A Helical Minibinder Against 7-Carboxy-7-Deazaguanine Synthase

The surface that this minibinder covers on bacterial 7-carboxy-7-deazaguanine synthase is mostly helical, with a short stretch of loop, and it mixes aromatic and aliphatic side chains with polar and charged ones. The binder has 73 residues and meets it with two helices. Every structure described here, and every gain, loss or lack of change, is computed rather than measured.

Target sequence: MLTVNEIFHSIQGESTHAGRPCVFVRLTACDLRCTWCDTAYAFSDGRKMPVGEVVAEVGSYGCPLVEVTGGEPLLQKEVYPLMEHLIARGHTVMLETGGHLPIDQVPPAVIRIVDLKCPGSGESAKNHWPNLDVLRAHDEVKFVIRDRIDYEFAVEVMNRHGLAARTAAVLFSPVHGVLDPKVLAGWILHDRLPARLQLQVHKYIWGADVRGV

Starting binder sequence: SHSSENDREIRELVRMLIALLRENEEAEREEAADDDDDDDGESARERRENNLEEMEVLLRILRRRLEEEADDD

Predicted structure:
């Protein structure tokens, strides 16, 4: 049984897969309270579904790309068989996770989008730093950036752990409505940083407050 | 634009470091109080190690800021 907040078909707004049609499986509950979180509605409300029912509903959209997200999907132990079943059905599976829980048991074929919390989140003390040792070439690391200190934090971590060479992308995502993307772009260009500026494409398409898109 | 903004950010980094040191002292006391080597003791050790990693990152940022001020003089 999984506790599911929503399943929906939309456009992936983040990662190197931005712009692709994607089915999202948003699981209920999170054990973090990041200052910039835009999915707080997924902290509680949900319905219980067998894994097989989730797989069937995802499959009904006829969409190859699936993202498992939430709250924090790794809080639910049944997320692991969910990901395995989706892969077995031929999906490309992405997992978005807050980076505070161990990721080493996630199936190898899953593309892991691992958040590493900057100080501006209020949750950087929760980072599970050993996760950076088990990254794979198709994984991506995301830094959500509120200000200059967060940017410098992300740069130092990226360089210290060699993330640009070890992953498909290092994503620098400005907090929508707080950090002007032009400012962050300027910092990246000035420093000649091998990072990807990530805008949340869906917020520019649908609006910042629209759910299920 | 003024050195006052840089000073404010340095003070913020120092406050973050102090907060991590206090959290690390609490985790160390939790480790010492747990003689059983159970999961709680391991969790406190992990928090202490994680705090040390973040402190190292913040210290490098702080060091760089202070070196930049010295070079501007």
């Amino acid at each position: 049984m999984l506790t599911v907040n929503e399943i929906f078909h939309s456009i992936q707004g983040e990662s190197t897969h931005a712009g692709r049609p994607c089915v999202f499986v948003r699981l209920t509950a999170c054990d973090l309270r990041c200052t910039w979180c835009d999915t707080a509605y997924a902290f509680s409300d949900g319905r219980k579904m067998p894994v097989g029912e989730v797989v069937a509903e995802v499959g009904s959209y006829g969409c190859p790309l699936v993202e498992v997200t939430g709250g924090e999907p790794l809080l639910q132990k049944e997320v692991y068989p969910l990901m395995e079943h989706l892969i077995a059905r031929g999906h490309t599976v992405m997992l978005e996770t807050g980076g505070h829980l161990p990721i080493d048991q996630v199936p190898p074929a899953v593309i892991r989008i691992v958040d590493l919390k900057c100080p501006g989140s209020g949750e950087s003390a929760k980072n599970h730093w050993p996760n950076l040792d088990v990254l794979r070439a198709h994984d991506e690391v995301k830094f959500v950036i509120r200000d200059r200190i967060d940017y410098e934090f992300a740069v130092e971590v990226m360089n210290r752990h060699g993330l640009a060479a070890r992953t498909a992308a290092v994503l620098f995502s400005p907090v929508h409505g707080v950090l002007d993307p032009k400012v962050l772009a300027g910092w990246i260009l000035h420093d000649r940083l091998p990072a990807r500026l990530q805008l949340q494409v869906h917020k520019y398409i649908w609006g910042a407050d629209v759910r299920g898109v | 634009s003024h050195s006052s903004e840089n000073d404010r950010e340095i003070r913020e980094l120092v406050r973050m470091l102090i907060a991590l040191l206090r959290e690390n002292e609490e985790a160390e006391r939790e480790e010492a109080a747990d003689d059983d080597d159970d999961d709680d003791g391991e969790s406190a050790r992990e928090r202490r190690e994680n705090n040390l990693e973040e402190m190292e990152v913040l210290l490098r940022i702080l060091r760089r800021r202070l070196e930049e001020e010295a070079d501007d003089d």

From the binder's first helix, Glu9, Glu12 and Leu13 rest against target Ile149, and Met16 against target Pro119. On its second helix, Asn50, Glu53 and Glu54 face the target segment from Ser124 to Trp129, while Val57, Leu58 and Ile61 meet target Phe153. Salt bridges join this helix to target Glu152, Glu156 and Arg160. Each variant carries replacements in the binder and is compared with the parent sequence, the best design up to that point.

1. The binder is modified through Glu53 to Gln, Glu54 to Phe and Asp72 to Gln, and its predicted affinity rises. Gln53 stays against target Trp129 but gives up a salt bridge to Arg160 and a hydrogen bond to His161. Position 54 trades hydrogen bonds with target Ser124 and Ala125 for packing against Pro119, Ser124, Ala125 and Phe153, while binder Leu58 leaves Phe153. Position 72 remains outside the interface. Burial of the new ring is a plausible source of the gain, though the replacements are not separated here. All three enter the parent sequence.

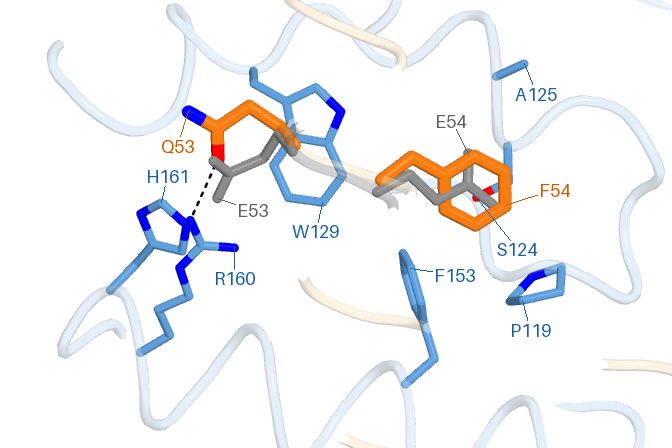
Glu54 to Phe and Glu53 to Gln, with old side chains in gray, new ones in orange, and target residues including Pro119, Trp129 and Phe153 in blue. In every panel, a dashed line is a polar contact in that particular model; some don't hold up in repeat predictions, and the text doesn't count them.

2. Here Glu67 to Ala keeps predicted binding about steady. Neither side chain at this second-helix position makes lasting contact with the target, which probably explains why the charge is dispensable. The parent sequence is kept.

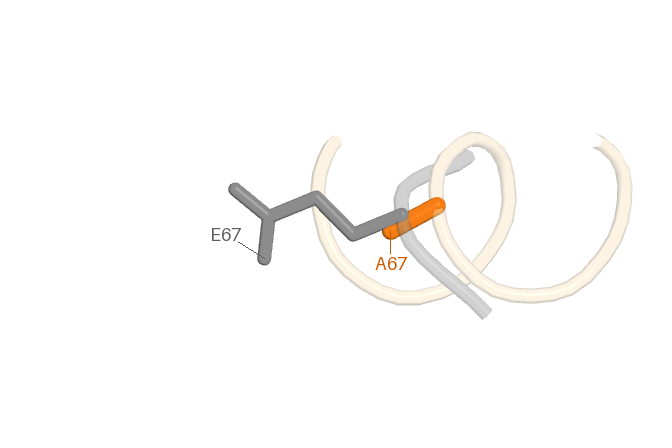
Glu67 to Ala, with no target residue near enough to be drawn.

3. Should Glu46 to Gln, Phe54 to Ala and Val57 to Leu be adopted, the target is expected to be held far more weakly. In the parent, Glu46 has no stable partner, Phe54 bridges target Pro119 and Phe153, and Val57 lies among target Trp129, Phe153, Glu156 and Val157. The variant cannot be placed reliably on the target. Removing the ring while enlarging its neighbour may spoil the central fit, and the parent stands.

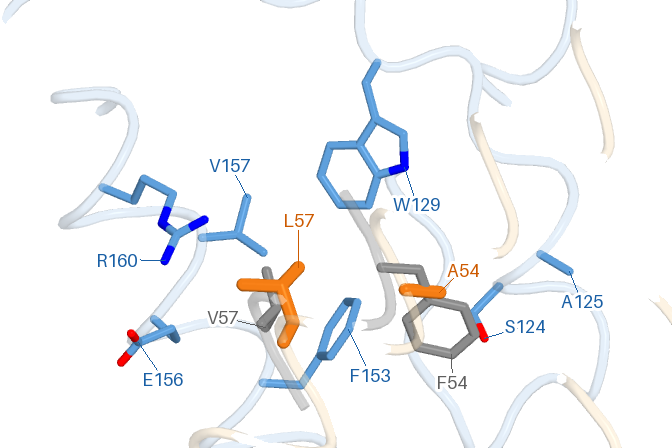
Val57 to Leu and Phe54 to Ala, with target Trp129, Phe153, Glu156 and Val157.

4. The combination of Val57 to Leu, Ile61 to Val and Glu68 to Arg counts as a heavy loser in predicted binding. Leu57 touches the same target residues as valine did, whereas Val61 keeps target Glu152 but no longer reaches Phe153. Position 68, formerly free, pairs with target Glu152 but comes near the positive Arg148. The backbone of binder Asn50 also loses its hydrogen bond to target Trp129. Crowding by leucine and charge repulsion are both possible causes. No replacement is retained.

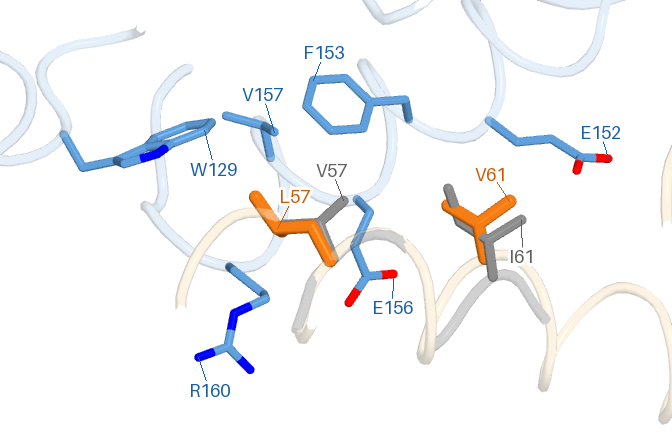
Val57 to Leu and Ile61 to Val, with target Trp129, Glu152, Phe153 and Val157.

5. The binder is altered through Gln53 to Met, and its computed affinity falls. Both side chains lie against target Trp129, so the contacts do not explain the decline. Methionine often suits an aromatic neighbour, but the parent keeps its glutamine.

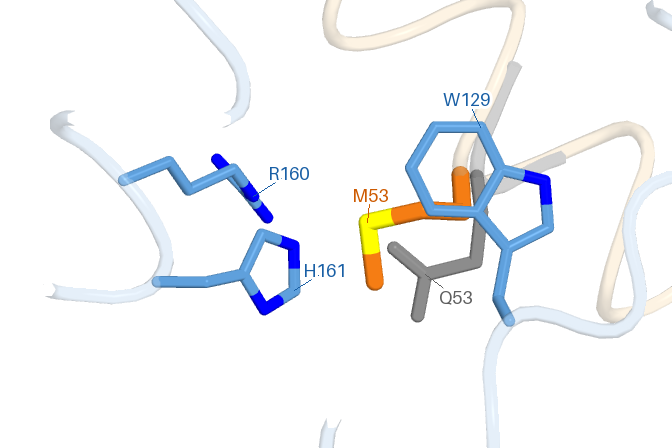
Gln53 to Met, with target Trp129, Arg160 and His161.

6. Here Met16 to Asp, Asn50 to Glu and Phe54 to Thr sharply lower predicted binding. In the parent, Met16 and Phe54 both cover target Pro119, and Asn50 hydrogen-bonds to target Asn127 and Trp129. No dependable bound arrangement emerges for the variant. Carboxylates are costly to remove from water, and threonine covers much less surface than a phenyl ring, so any of the three could contribute. The parent is unchanged.

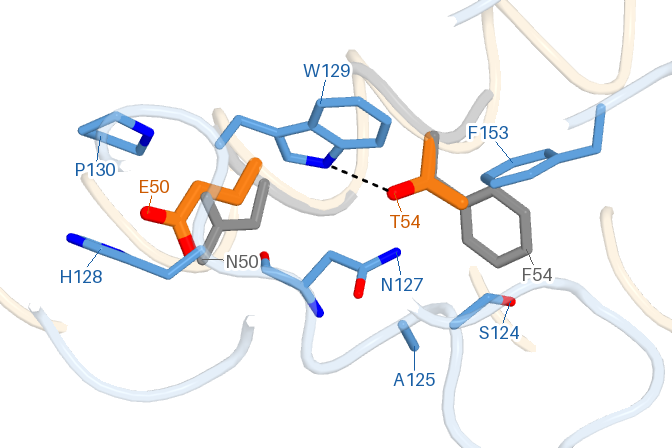
Asn50 to Glu and Phe54 to Thr, with target Ala125, Asn127, Trp129 and Phe153.

7. Should Arg65 to Met be adopted, the target is predicted to be held more weakly. Arg65, late in the second helix, forms a salt bridge with target Glu152 while lying close to target Arg148. Methionine only grazes Glu152, and binder Glu9 gains a contact with Arg148. The ion pair appears to be worth more than relief from the nearby positive charge, and Arg65 stays.

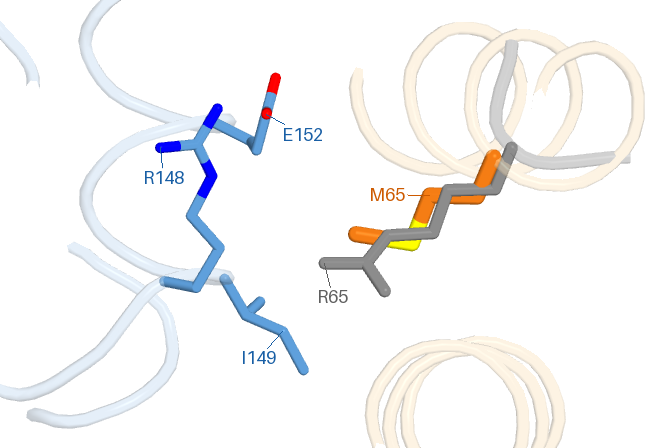
Arg65 to Met, with target Arg148, Ile149 and Glu152.

8. The set of Ala32 to Ile, Glu46 to Gln and Ile61 to Val counts as roughly neutral for modelled binding. Position 32, on the first helix, engages the target in neither form. Gln46 gains contact with target His128, while Val61 again loses target Phe153, so a gain and a loss may cancel. The result also suggests that Val61 alone does not account for the large decline in variant 4. The parent is retained.

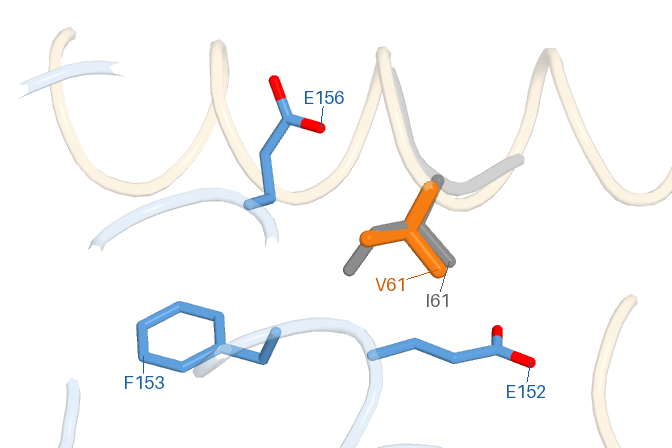
Ile61 to Val, with target Glu152, Phe153 and Glu156.

9. The binder is modified through Asn50 to Ser, and its predicted affinity holds about steady. Asparagine hydrogen-bonds to the backbone of target Asn127, leans on target Trp129 and bonds to it through its own backbone. Serine loses the Trp129 contacts but bonds to the target backbone at Ala125 as well as Asn127. One polar arrangement seems to substitute for the other, and Asn50 remains in the parent.

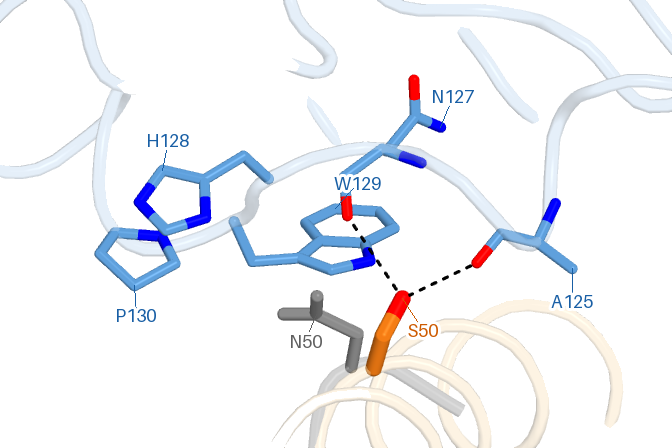
Asn50 to Ser, with target Ala125, Asn127 and Trp129.

10. Here Glu12 to Met, Met16 to Phe and Gln53 to Ile greatly lower computed binding. The three positions keep their respective target partners, Ile149, Pro119 and Trp129, and Met12 even removes a negative charge from beside target Asp147. The contacts therefore offer no explanation, but greater hydrophobicity is evidently no guarantee of improvement. None of these replacements is carried forward.

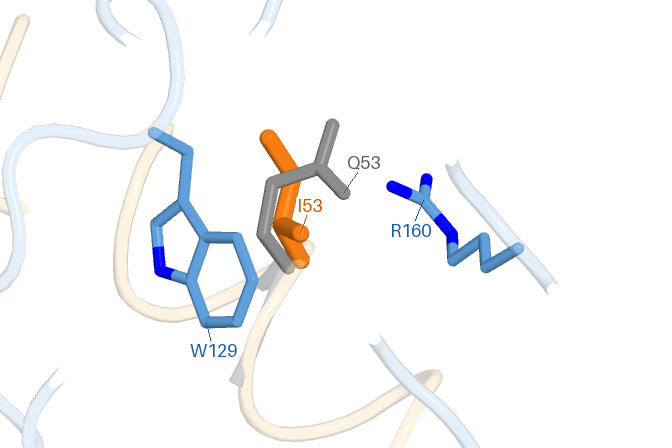
Gln53 to Ile, with target Trp129 and Arg160.

11. Should Phe54 to Arg, Ile61 to Pro and Arg65 to Lys be adopted, the expected hold on the target is far weaker. In the parent, Phe54 and Ile61 flank target Phe153, and Arg65 pairs with target Glu152. The variant's position on the target is uncertain. Lysine preserves the charge at 65, but Arg54 would bring a charge to a largely nonpolar patch, and proline probably distorts the second helix. The parent stands.

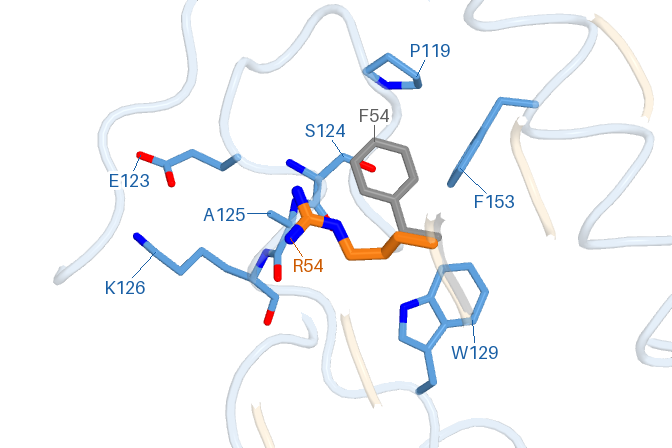
Phe54 to Arg, laid onto the parent's pose, with target Pro119, Ser124, Trp129 and Phe153.

12. Glu46 to Gln, taken alone, counts as a winner in predicted binding. Glutamate makes no lasting contact from this part of the second helix, whereas glutamine settles against target His128 and Pro130. A neutral amide probably sheds water more readily to lie on these rings. In variants 3 and 8, the accompanying replacements may have masked or prevented this benefit. Gln46 joins the parent sequence.

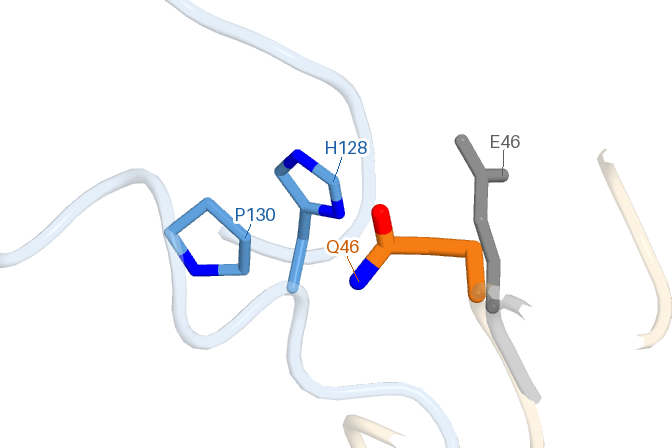
Glu46 to Gln, with target His128 and Pro130.

13. The binder is changed through Val57 to Leu, Arg60 to Ile and Ile61 to Val, and its modelled affinity falls steeply. The parent's Val57 and Ile61 meet target Phe153, and Arg60 forms a salt bridge with target Glu156 despite the nearby target Arg160. The variant yields no trustworthy complex. Isoleucine cannot supply the ion pair, and Leu57 again accompanies a large loss, though its own effect is not isolated. The parent is kept.

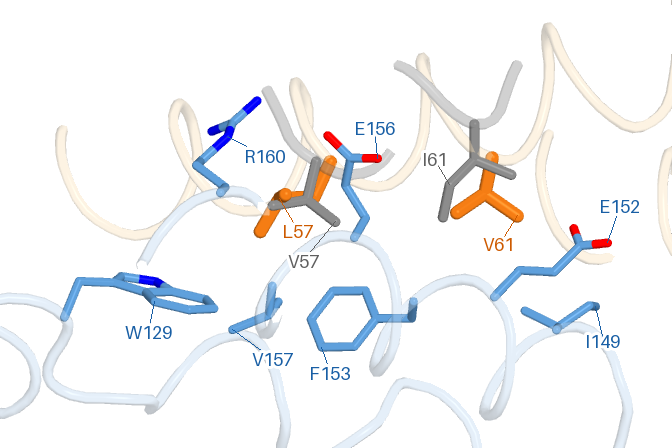
Val57 to Leu and Ile61 to Val, with target Glu152, Phe153, Glu156 and Val157.

14. Here Leu13 to Gln, Arg48 to Thr and Arg60 to Ile lower predicted binding severely. In the parent, Leu13 lies against target Ile149, Arg48 has no regular partner, and Arg60 pairs with target Glu156. The new contacts cannot be assigned with confidence. Making a nonpolar contact polar while deleting a salt bridge could loosen both helices from the target at once. The variant is set aside.

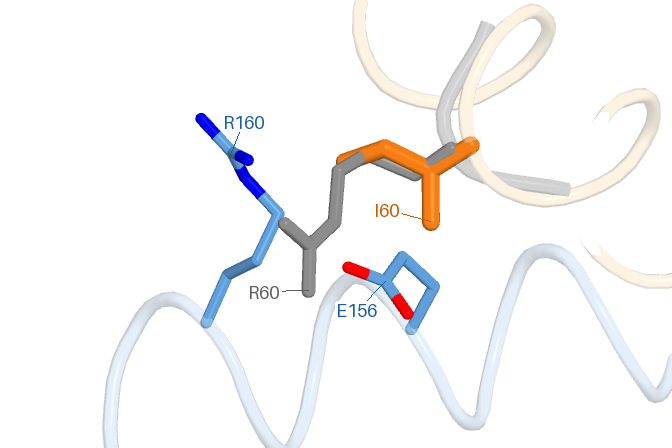
Arg60 to Ile, with target Glu156 and Arg160.

15. Should Phe54 to Ile be adopted, the target is predicted to be held much more weakly. Isoleucine keeps target Ser124 and Phe153 and adds Trp129, but loses Pro119 and Ala125. Farther along the helix, binder Gln46 leaves target His128, and binder Asn50 loses its hydrogen bonds to Trp129. This single replacement suggests that the site needs the reach and flat shape of the ring, which a shorter, branched hydrocarbon cannot provide. Phe54 stays.

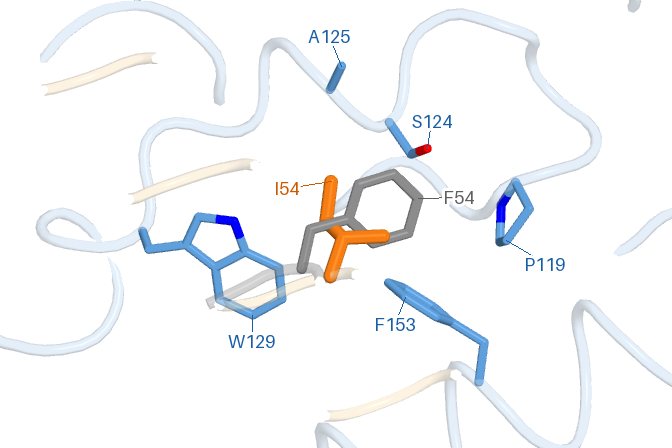
Phe54 to Ile, with target Pro119, Ser124, Ala125, Trp129 and Phe153.

16. The combination of Glu23 to Phe, Gln53 to Asn and Phe54 to Arg counts as a loser in computed binding, by a wide margin. In the parent, first-helix Glu23 just brushes target Ala125, Gln53 rests on target Trp129, and Phe54 spans target Pro119 and Phe153. No convincing binding geometry is found for the variant. Loss of the ring is a likely contributor in light of variant 15, although the other replacements may add to it. The parent is unchanged.

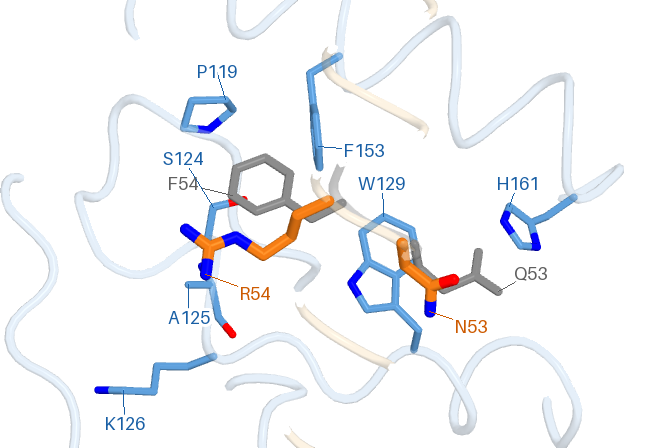
Phe54 to Arg and Gln53 to Asn, laid onto the parent's pose, with target Pro119, Trp129, Phe153 and His161.

The best design overall is variant 12, which is predicted to bind more tightly than the starting sequence and has a confidently modelled interface. It carries Glu46 to Gln, Glu53 to Gln, Glu54 to Phe and Asp72 to Gln.

Final binder sequence: SHSSENDREIRELVRMLIALLRENEEAEREEAADDDDDDDGESARQRRENNLQFMEVLLRILRRRLEEEADQD

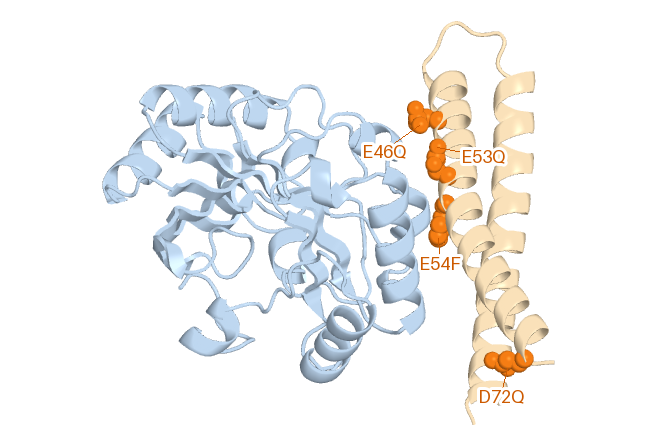
The whole final complex, with the target in pale blue, the binder in pale orange and the side chains that differ from the start as orange spheres.

The predictions favor a closely fitted nonpolar centre, with binder Phe54 reaching across target Pro119 and Phe153, and binder Val57 and Ile61 continuing along the target helix. On one side they favor neutral polar residues in the binder: glutamine at 46 against target His128 and Pro130, asparagine or serine at 50 for the target backbone, and glutamine over methionine at 53. On the other they favor positive partners for the target's acids, most clearly binder Arg65 for Glu152, with binder Arg60 and Arg64 serving Glu156. Binder Leu13 and Met16 add nonpolar support from the first helix, although the evidence at 13, 16, 57, 60 and 61 comes only from combined replacements, and 64 is untested. The predictions argue against removing the ring at 54 or the salt bridge at 65 and, less certainly, against enlarging 57, placing proline in the second helix, or adding hydrophobic side chains that reach no new part of the target.